Side-chain changes in a nanobody against a DUF2922 protein

The target was a DUF2922 domain-containing protein from Isachenkonia alkalipeptolytica.

Target sequence: MPRLEMNFINSEGSRTRLSMNDAREDLTGNEVKNAMETIIDQDVFDFTQAQSARLVRTTYEDIDLPVE

Starting nanobody, numbered sequentially along the chain: QVQLQESGGGLVQAGGSLTLSCAVSGLTFSTYAMGWFRQAPGKEREFVAAITSRRGNTYYTDSVKGRFTISRDNAKNTVFLQMNSLKPEDTAVYYCAALKSLLRLIVQGRDSSAYWGQGTQVTVSS

A model of the two together, with the target as the first chain:
């Protein structure tokens, strides 16, 4: 499950990043915009605009160790 | 005691219009994001529309965008769903919900409703 990273700008022009784990694989740009606007609407943070966002995926590859 | 009561459902011909209402009591309505969901027979309940508590921003599933309009009246503790250009595939039981986290619903796809109504049937005939 990817992590959604969201960058916001506050009223002083400073950037703050919030992240959410377990994001849906099929998130669209419009859905991410809606999520960021929801955070702004809650008015819990001093955010004035949604700046950017990305989905971060982690993959794991098993490395076979040589037999000694 | 929290109550959500939907009304306004019924039988309507394709292309017709219907307005659903949801009266809410027992909570501080103005602090909750509100949503409409629907469930057709044999299918999982799906998100239809939501409206935020402070700014009234609205969100819609793609299949209803441009046809349905969610609105709220905080003085009357009521949320509305105006449904226009109805199609047979809109046939479902429609549920009003007070959302615990609209954010988690959008991002994680988790059912995040704190309270649900009993549902109202909308049937769209061809």
């Amino acid at each position: 499950m990817p992590r959604l990273e969201m960058n916001f700008i506050n009223s002083e022009g400073s950037r703050t990043r919030l992240s959410m784990n377990d994001a849906r694989e099929d998130l669209t740009g419009n859905e991410v915009k809606n999520a960021m606007e929801t955070i702004i609407d809650q008015d819990v943070f001093d955010f004035t605009q949604a700046q950017s966002a990305r989905l971060v995926r982690t993959t794991y590859e098993d490395i076979d160790l040589p037999v000694e | 005691q929290v109550q959500l009561q939907e009304s306004g459902g019924g039988l309507v011909q394709a292309g017709g219009s219907l307005t659903l209402s949801c009266a809410v009591s027992g909570l501080t309505f103005s602090t909750y994001a509100m949503g409409w969901f629907r469930q057709a027979p044999g299918k999982e309940r799906e998100f239809v529309a939501a409206i935020t508590s402070r700014r009234g921003n609205t969100y819609y599933t793609d299949s209803v965008k441009g046809r349905f309009t969610i609105s709220r009246d905080n003085a009357k503790n009521t949320v509305f769903l105006q449904m226009n250009s109805l199609k047979p595939e809109d046939t479902a039981v429609y549920y009003c919900a007070a959302l615990k986290s609209l954010l988690r619903l959008i991002v994680q796809g988790r059912d995040s409703s704190a309270y649900w109504g009993q549902g109202t049937q909308v049937t769209v005939s061809s």

All structures and binding effects here were computed rather than measured, and they may be mistaken.

The first mutant had alanine in place of Ser53, a CDR2 residue that only grazed the target's Asp41. The change was predicted to leave binding about the same. Alanine grazed Asp41 too, suggesting that the hydroxyl contributed little. The starting design remained the parent, the best design so far and the basis for the next change.

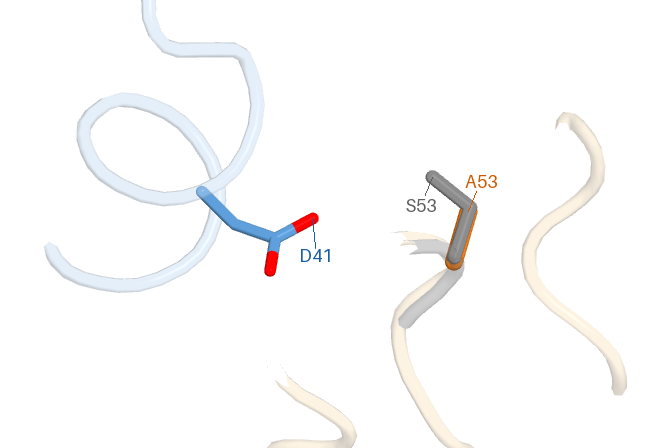
Alanine in place of Ser53 near Asp41, with the old side chain gray, the new one orange and target residues blue. The close-ups each come from a single predicted structure, whose polar contacts are dashed; the text follows the consensus of the predictions, so the two can differ.

In CDR3, leucine was tried in place of Ile106, which lay against the target's helical residues Glu31, Asn34 and Ala35 and hydrogen-bonded through its backbone to Arg24. This was expected to reduce affinity, and the parent was kept. No reliable pose emerged, but because leucine has the same size with different branching, shape probably mattered here.

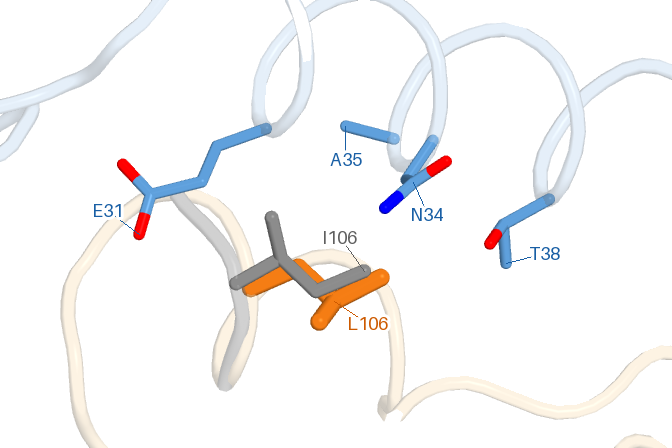
Leucine in place of Ile106, with the target's Glu31, Asn34, Ala35 and Thr38.

Next came lysine in place of Tyr59 in CDR2. The tyrosine rested on the target's Asn34 and made hydrogen bonds to that residue's backbone and to Thr38. The change was computed to be highly unfavorable and was dropped. The mutant could not be placed with confidence; a flexible, charged chain may have been a poor substitute for a flat ring against the helix.

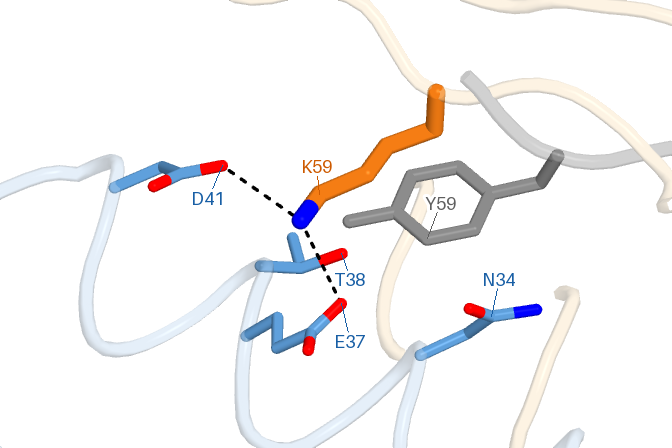
Lysine in place of Tyr59, with the target's Asn34, Glu37, Thr38 and Asp41.

Another mutant put glycine in place of Gln108, a CDR3 residue that touched the target's Met20 and hydrogen-bonded to the backbone of Asn21. Binding was predicted to weaken greatly, so glutamine stayed. The resulting pose was uncertain, though removing the side chain would plausibly both sacrifice its grip on the target's strand and loosen the loop.

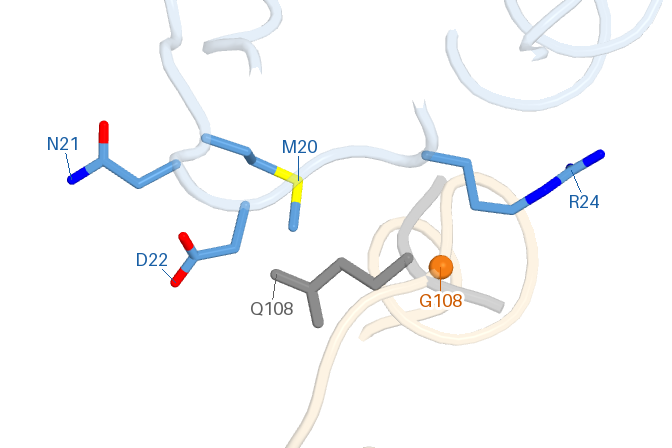
Glycine in place of Gln108, with the target's Met20, Asn21, Asp22 and Arg24.

Methionine was then tested in place of neighboring Val107, which nestled against the target's Leu4, Met20 and Ala23 and shared a backbone-to-backbone hydrogen bond with Arg24. This was expected to reduce affinity sharply and was discarded. There was no dependable pose to inspect, but the longer chain may have overfilled a space suited to compact valine.

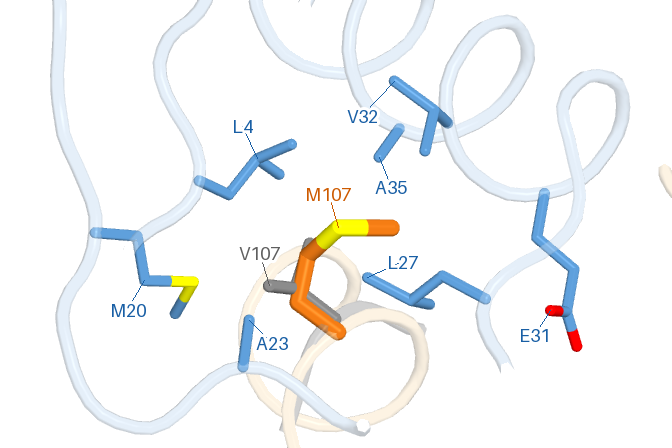
Methionine in place of Val107, among target residues including Leu4, Met20, Ala23 and Leu27.

Back in CDR2, tyrosine went in place of Asn57, which made only glancing contact with the target's Glu37. The change was predicted to strengthen binding, and this mutant became the parent. Tyrosine lay against both Glu37 and Asp41, while the nanobody's Arg55 gained a salt bridge to the target's Asp43. The larger ring probably covered helix surface that asparagine could hardly reach.

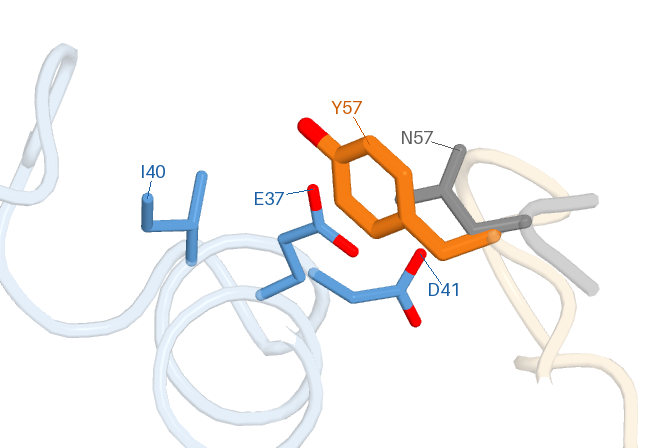
Tyrosine in place of Asn57, with the target's Glu37, Ile40 and Asp41.

On this parent, isoleucine was tried in place of Leu103, a CDR3 residue seated on the target's hydrophobic Met20, Ala35 and Ile39. It was computed to be unfavorable and was not retained. Isoleucine kept Met20 and Ile39 but traded Ala35 for Thr38, and the nanobody's Tyr59 picked up a hydrogen bond to Thr38. Branching nearer the backbone may have filled the hydrophobic patch less well.

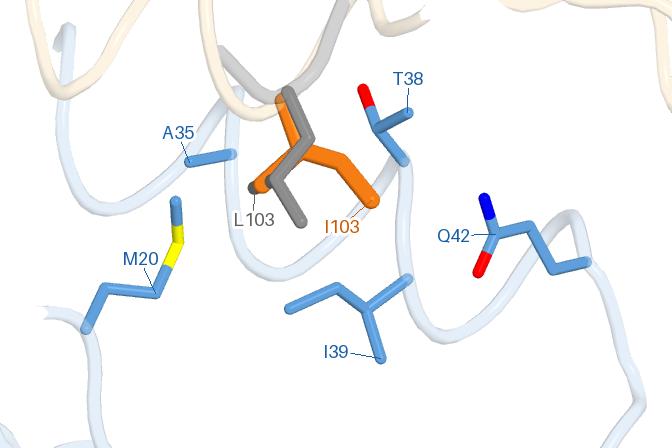
Isoleucine in place of Leu103, with the target's Met20, Ala35, Thr38, Ile39 and Gln42.

The same contacts were probed with phenylalanine in place of Leu103. This change was expected to enhance affinity and joined Tyr57 in a new parent. The ring preserved leucine's contacts and also reached the target's Met6. Nearby, the nanobody's Arg104 came to touch Met20 as Val107 lost contact with it. The patch apparently had room for a larger side chain that extended farther into it.

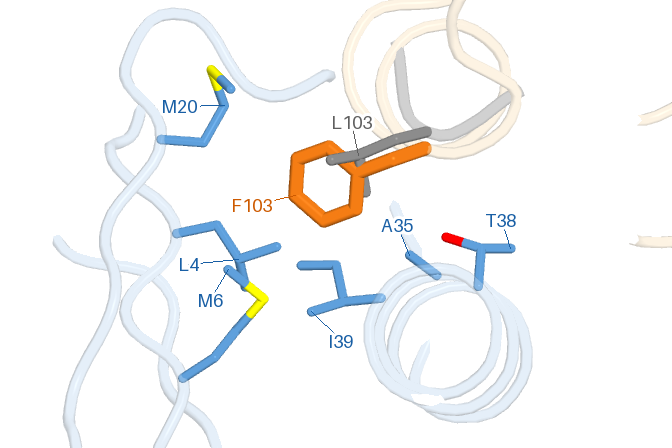
Phenylalanine in place of Leu103, with the target's Leu4, Met6, Met20, Ala35, Thr38 and Ile39.

Alanine in place of Ser53 was then revisited, since the change could now be made on a different parent, where serine hydrogen-bonded to the target's Asp41 through both backbone and side chain. It was computed to be roughly neutral, and serine stayed. Alanine retained the backbone bond, which suggested again that the hydroxyl was dispensable.

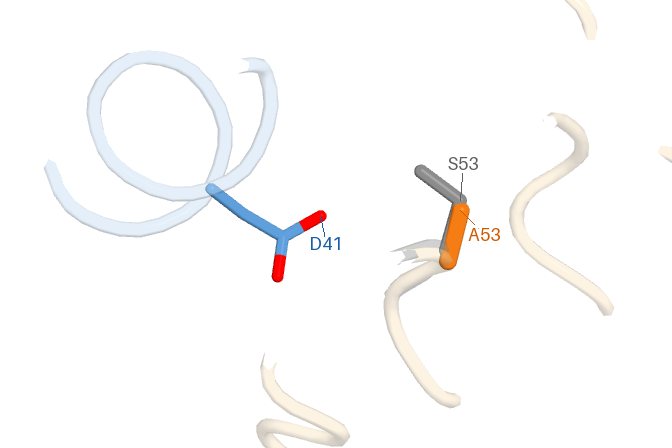
Alanine in place of Ser53, beside the target's Asp41.

The following mutant carried arginine in place of Tyr59, which by now rested on the target's Asn34 and hydrogen-bonded to Glu37. It was predicted to weaken binding severely and was set aside. Arginine merely brushed Glu31 and Asn34. Elsewhere, the nanobody's Phe103 exchanged Met6 for Gln42, Arg55 lost Ile40, and Val107 regained Met20. Together with lysine, this implied that positive charge could not replace the ring, even with acidic residues nearby.

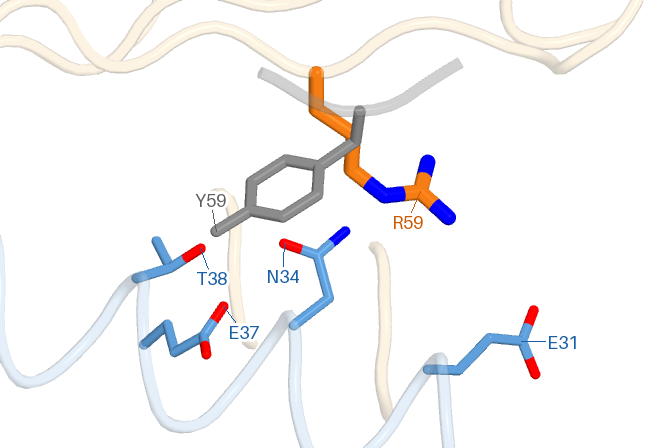
Arginine in place of Tyr59, with the target's Glu31, Asn34, Glu37 and Thr38.

Proline was introduced in place of Thr52, a CDR2 residue that touched the target's Thr38 and Asp41 and hydrogen-bonded to the latter. The change was computed to be very unfavorable, leaving the parent as it was. No trustworthy pose was obtained. Proline lacks a hydroxyl and constrains the backbone, either of which could have disturbed the loop's hold on Asp41.

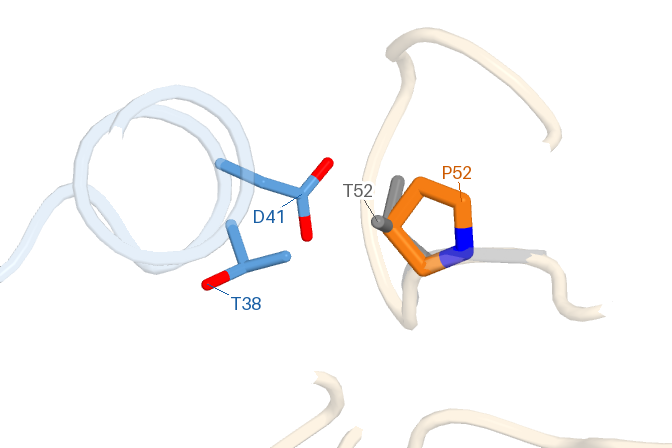
Proline in place of Thr52, laid onto the parent's pose, with the target's Thr38 and Asp41.

In CDR3, glutamine was put in place of Gly109, which scarcely met the target's Arg24. Affinity was expected to fall, and glycine was kept. Glutamine did settle against Arg24, and the nanobody's Tyr59 gained contact with Thr38, so the contacts did not explain the result. The loop may have needed glycine's backbone freedom.

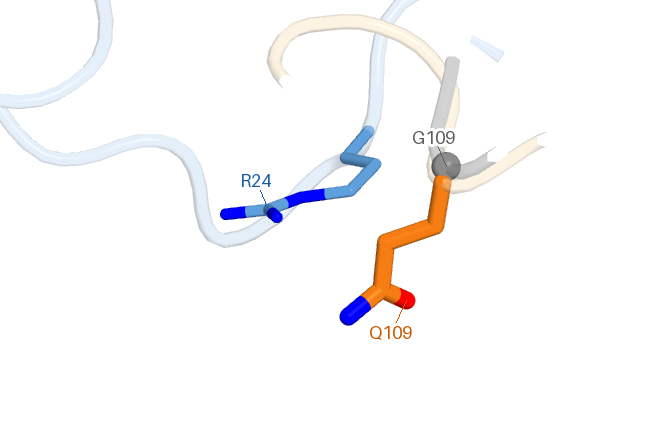
Glutamine in place of Gly109, beside the target's Arg24.

Valine in place of Ile106 shortened the side chain that lay on the target's Glu31, Asn34 and Ala35. This was predicted to weaken binding greatly and was not carried forward. Valine kept the backbone bond to Arg24 and still touched Glu31 and Ala35, but lost Asn34. Considered alongside leucine, it suggested that the site needed both isoleucine's length and its branching.

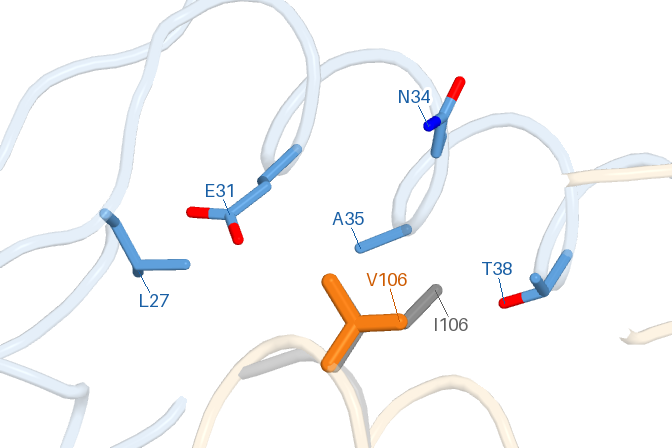
Valine in place of Ile106, with the target's Leu27, Glu31, Asn34, Ala35 and Thr38.

Glycine in place of Thr52 removed the side chain that met the target's Thr38 and Asp41. A large reduction in affinity was expected, and the parent stood. Glycine hardly touched Asp41, while the nanobody's Arg55 lost contact with Ile40 and Tyr59 lost its hydrogen bond to Glu37. Threonine thus seemed to help position the rest of CDR2.

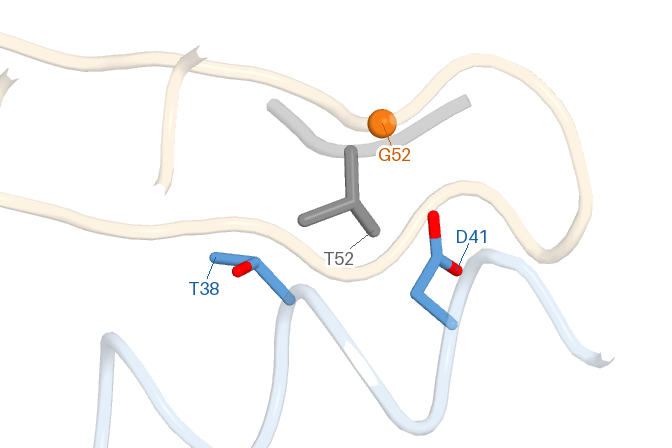
Glycine in place of Thr52, with the target's Thr38 and Asp41.

Histidine in place of Thr52 presented a larger polar group to the same two target residues. It was computed to be strongly unfavorable and was dropped. Histidine touched Thr38 but not Asp41, and the nanobody's Ser53 lost its backbone bond to Asp41. Arg55 gained a salt bridge to Asp41 but left Ile40, and Tyr59 moved its hydrogen bond from Glu37 to Glu31. As with proline and glycine, the likely cost was losing a small hydrogen-bond donor that fitted beside Asp41.

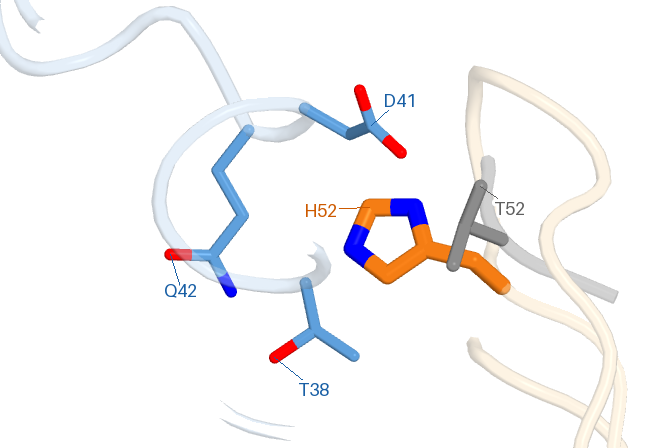
Histidine in place of Thr52, with the target's Thr38, Asp41 and Gln42.

Tyrosine was also tried in place of Gly56, a CDR2 residue at the fringe of the target's Asp41. The change was predicted to strengthen binding and was adopted. Tyrosine likewise only grazed Asp41, so direct contacts did not account for the gain. It may have steadied the loop.

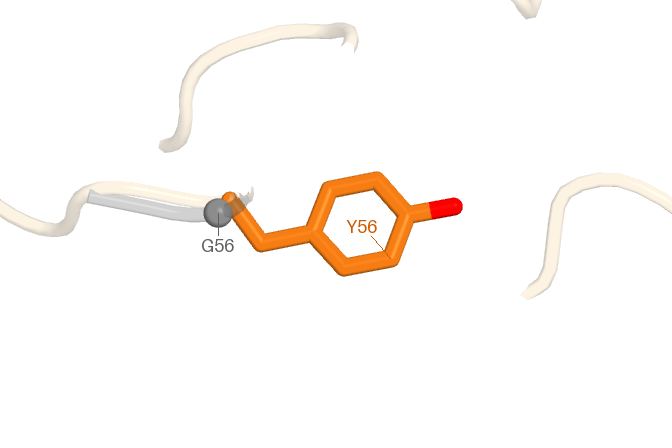
Tyrosine in place of Gly56, with no target residue close enough to be drawn.

The best design therefore combined Tyr56, Tyr57 and Phe103. Its interface was modelled with confidence, and it was expected to have much higher affinity than the starting nanobody.

Final sequence: QVQLQESGGGLVQAGGSLTLSCAVSGLTFSTYAMGWFRQAPGKEREFVAAITSRRYYTYYTDSVKGRFTISRDNAKNTVFLQMNSLKPEDTAVYYCAALKSLFRLIVQGRDSSAYWGQGTQVTVSS

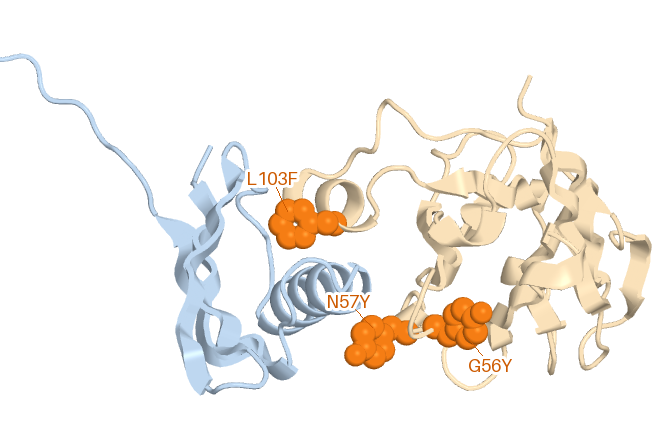
The whole final complex, with the target pale blue, the nanobody pale orange and the side chains that differ from the start as orange spheres.

Overall, the predictions favored close hydrophobic packing from CDR3. Phenylalanine at 103 filled the target's patch of Met6, Met20, Ala35 and Ile39, isoleucine at 106 fitted the helix, and compact valine at 107 met Leu4 and Ala23. The backbones of 106 and 107 held the target's Arg24, and glutamine at 108 bonded to the backbone of Asn21. In CDR2, they favored threonine at 52 and the backbones of 53 to 55 gathered around the target's Asp41, with Arg55 pairing with Asp43. Tyrosines suited 57 and 59 along the helix, as well as 56 at the edge, while 53 accepted serine or alanine.

The changes to avoid, by these predictions, were replacing Thr52, putting a long positive side chain at 59, using isoleucine at 103, reshaping or shortening Ile106, lengthening Val107, stripping the side chain from Gln108, and giving up Gly109 for glutamine.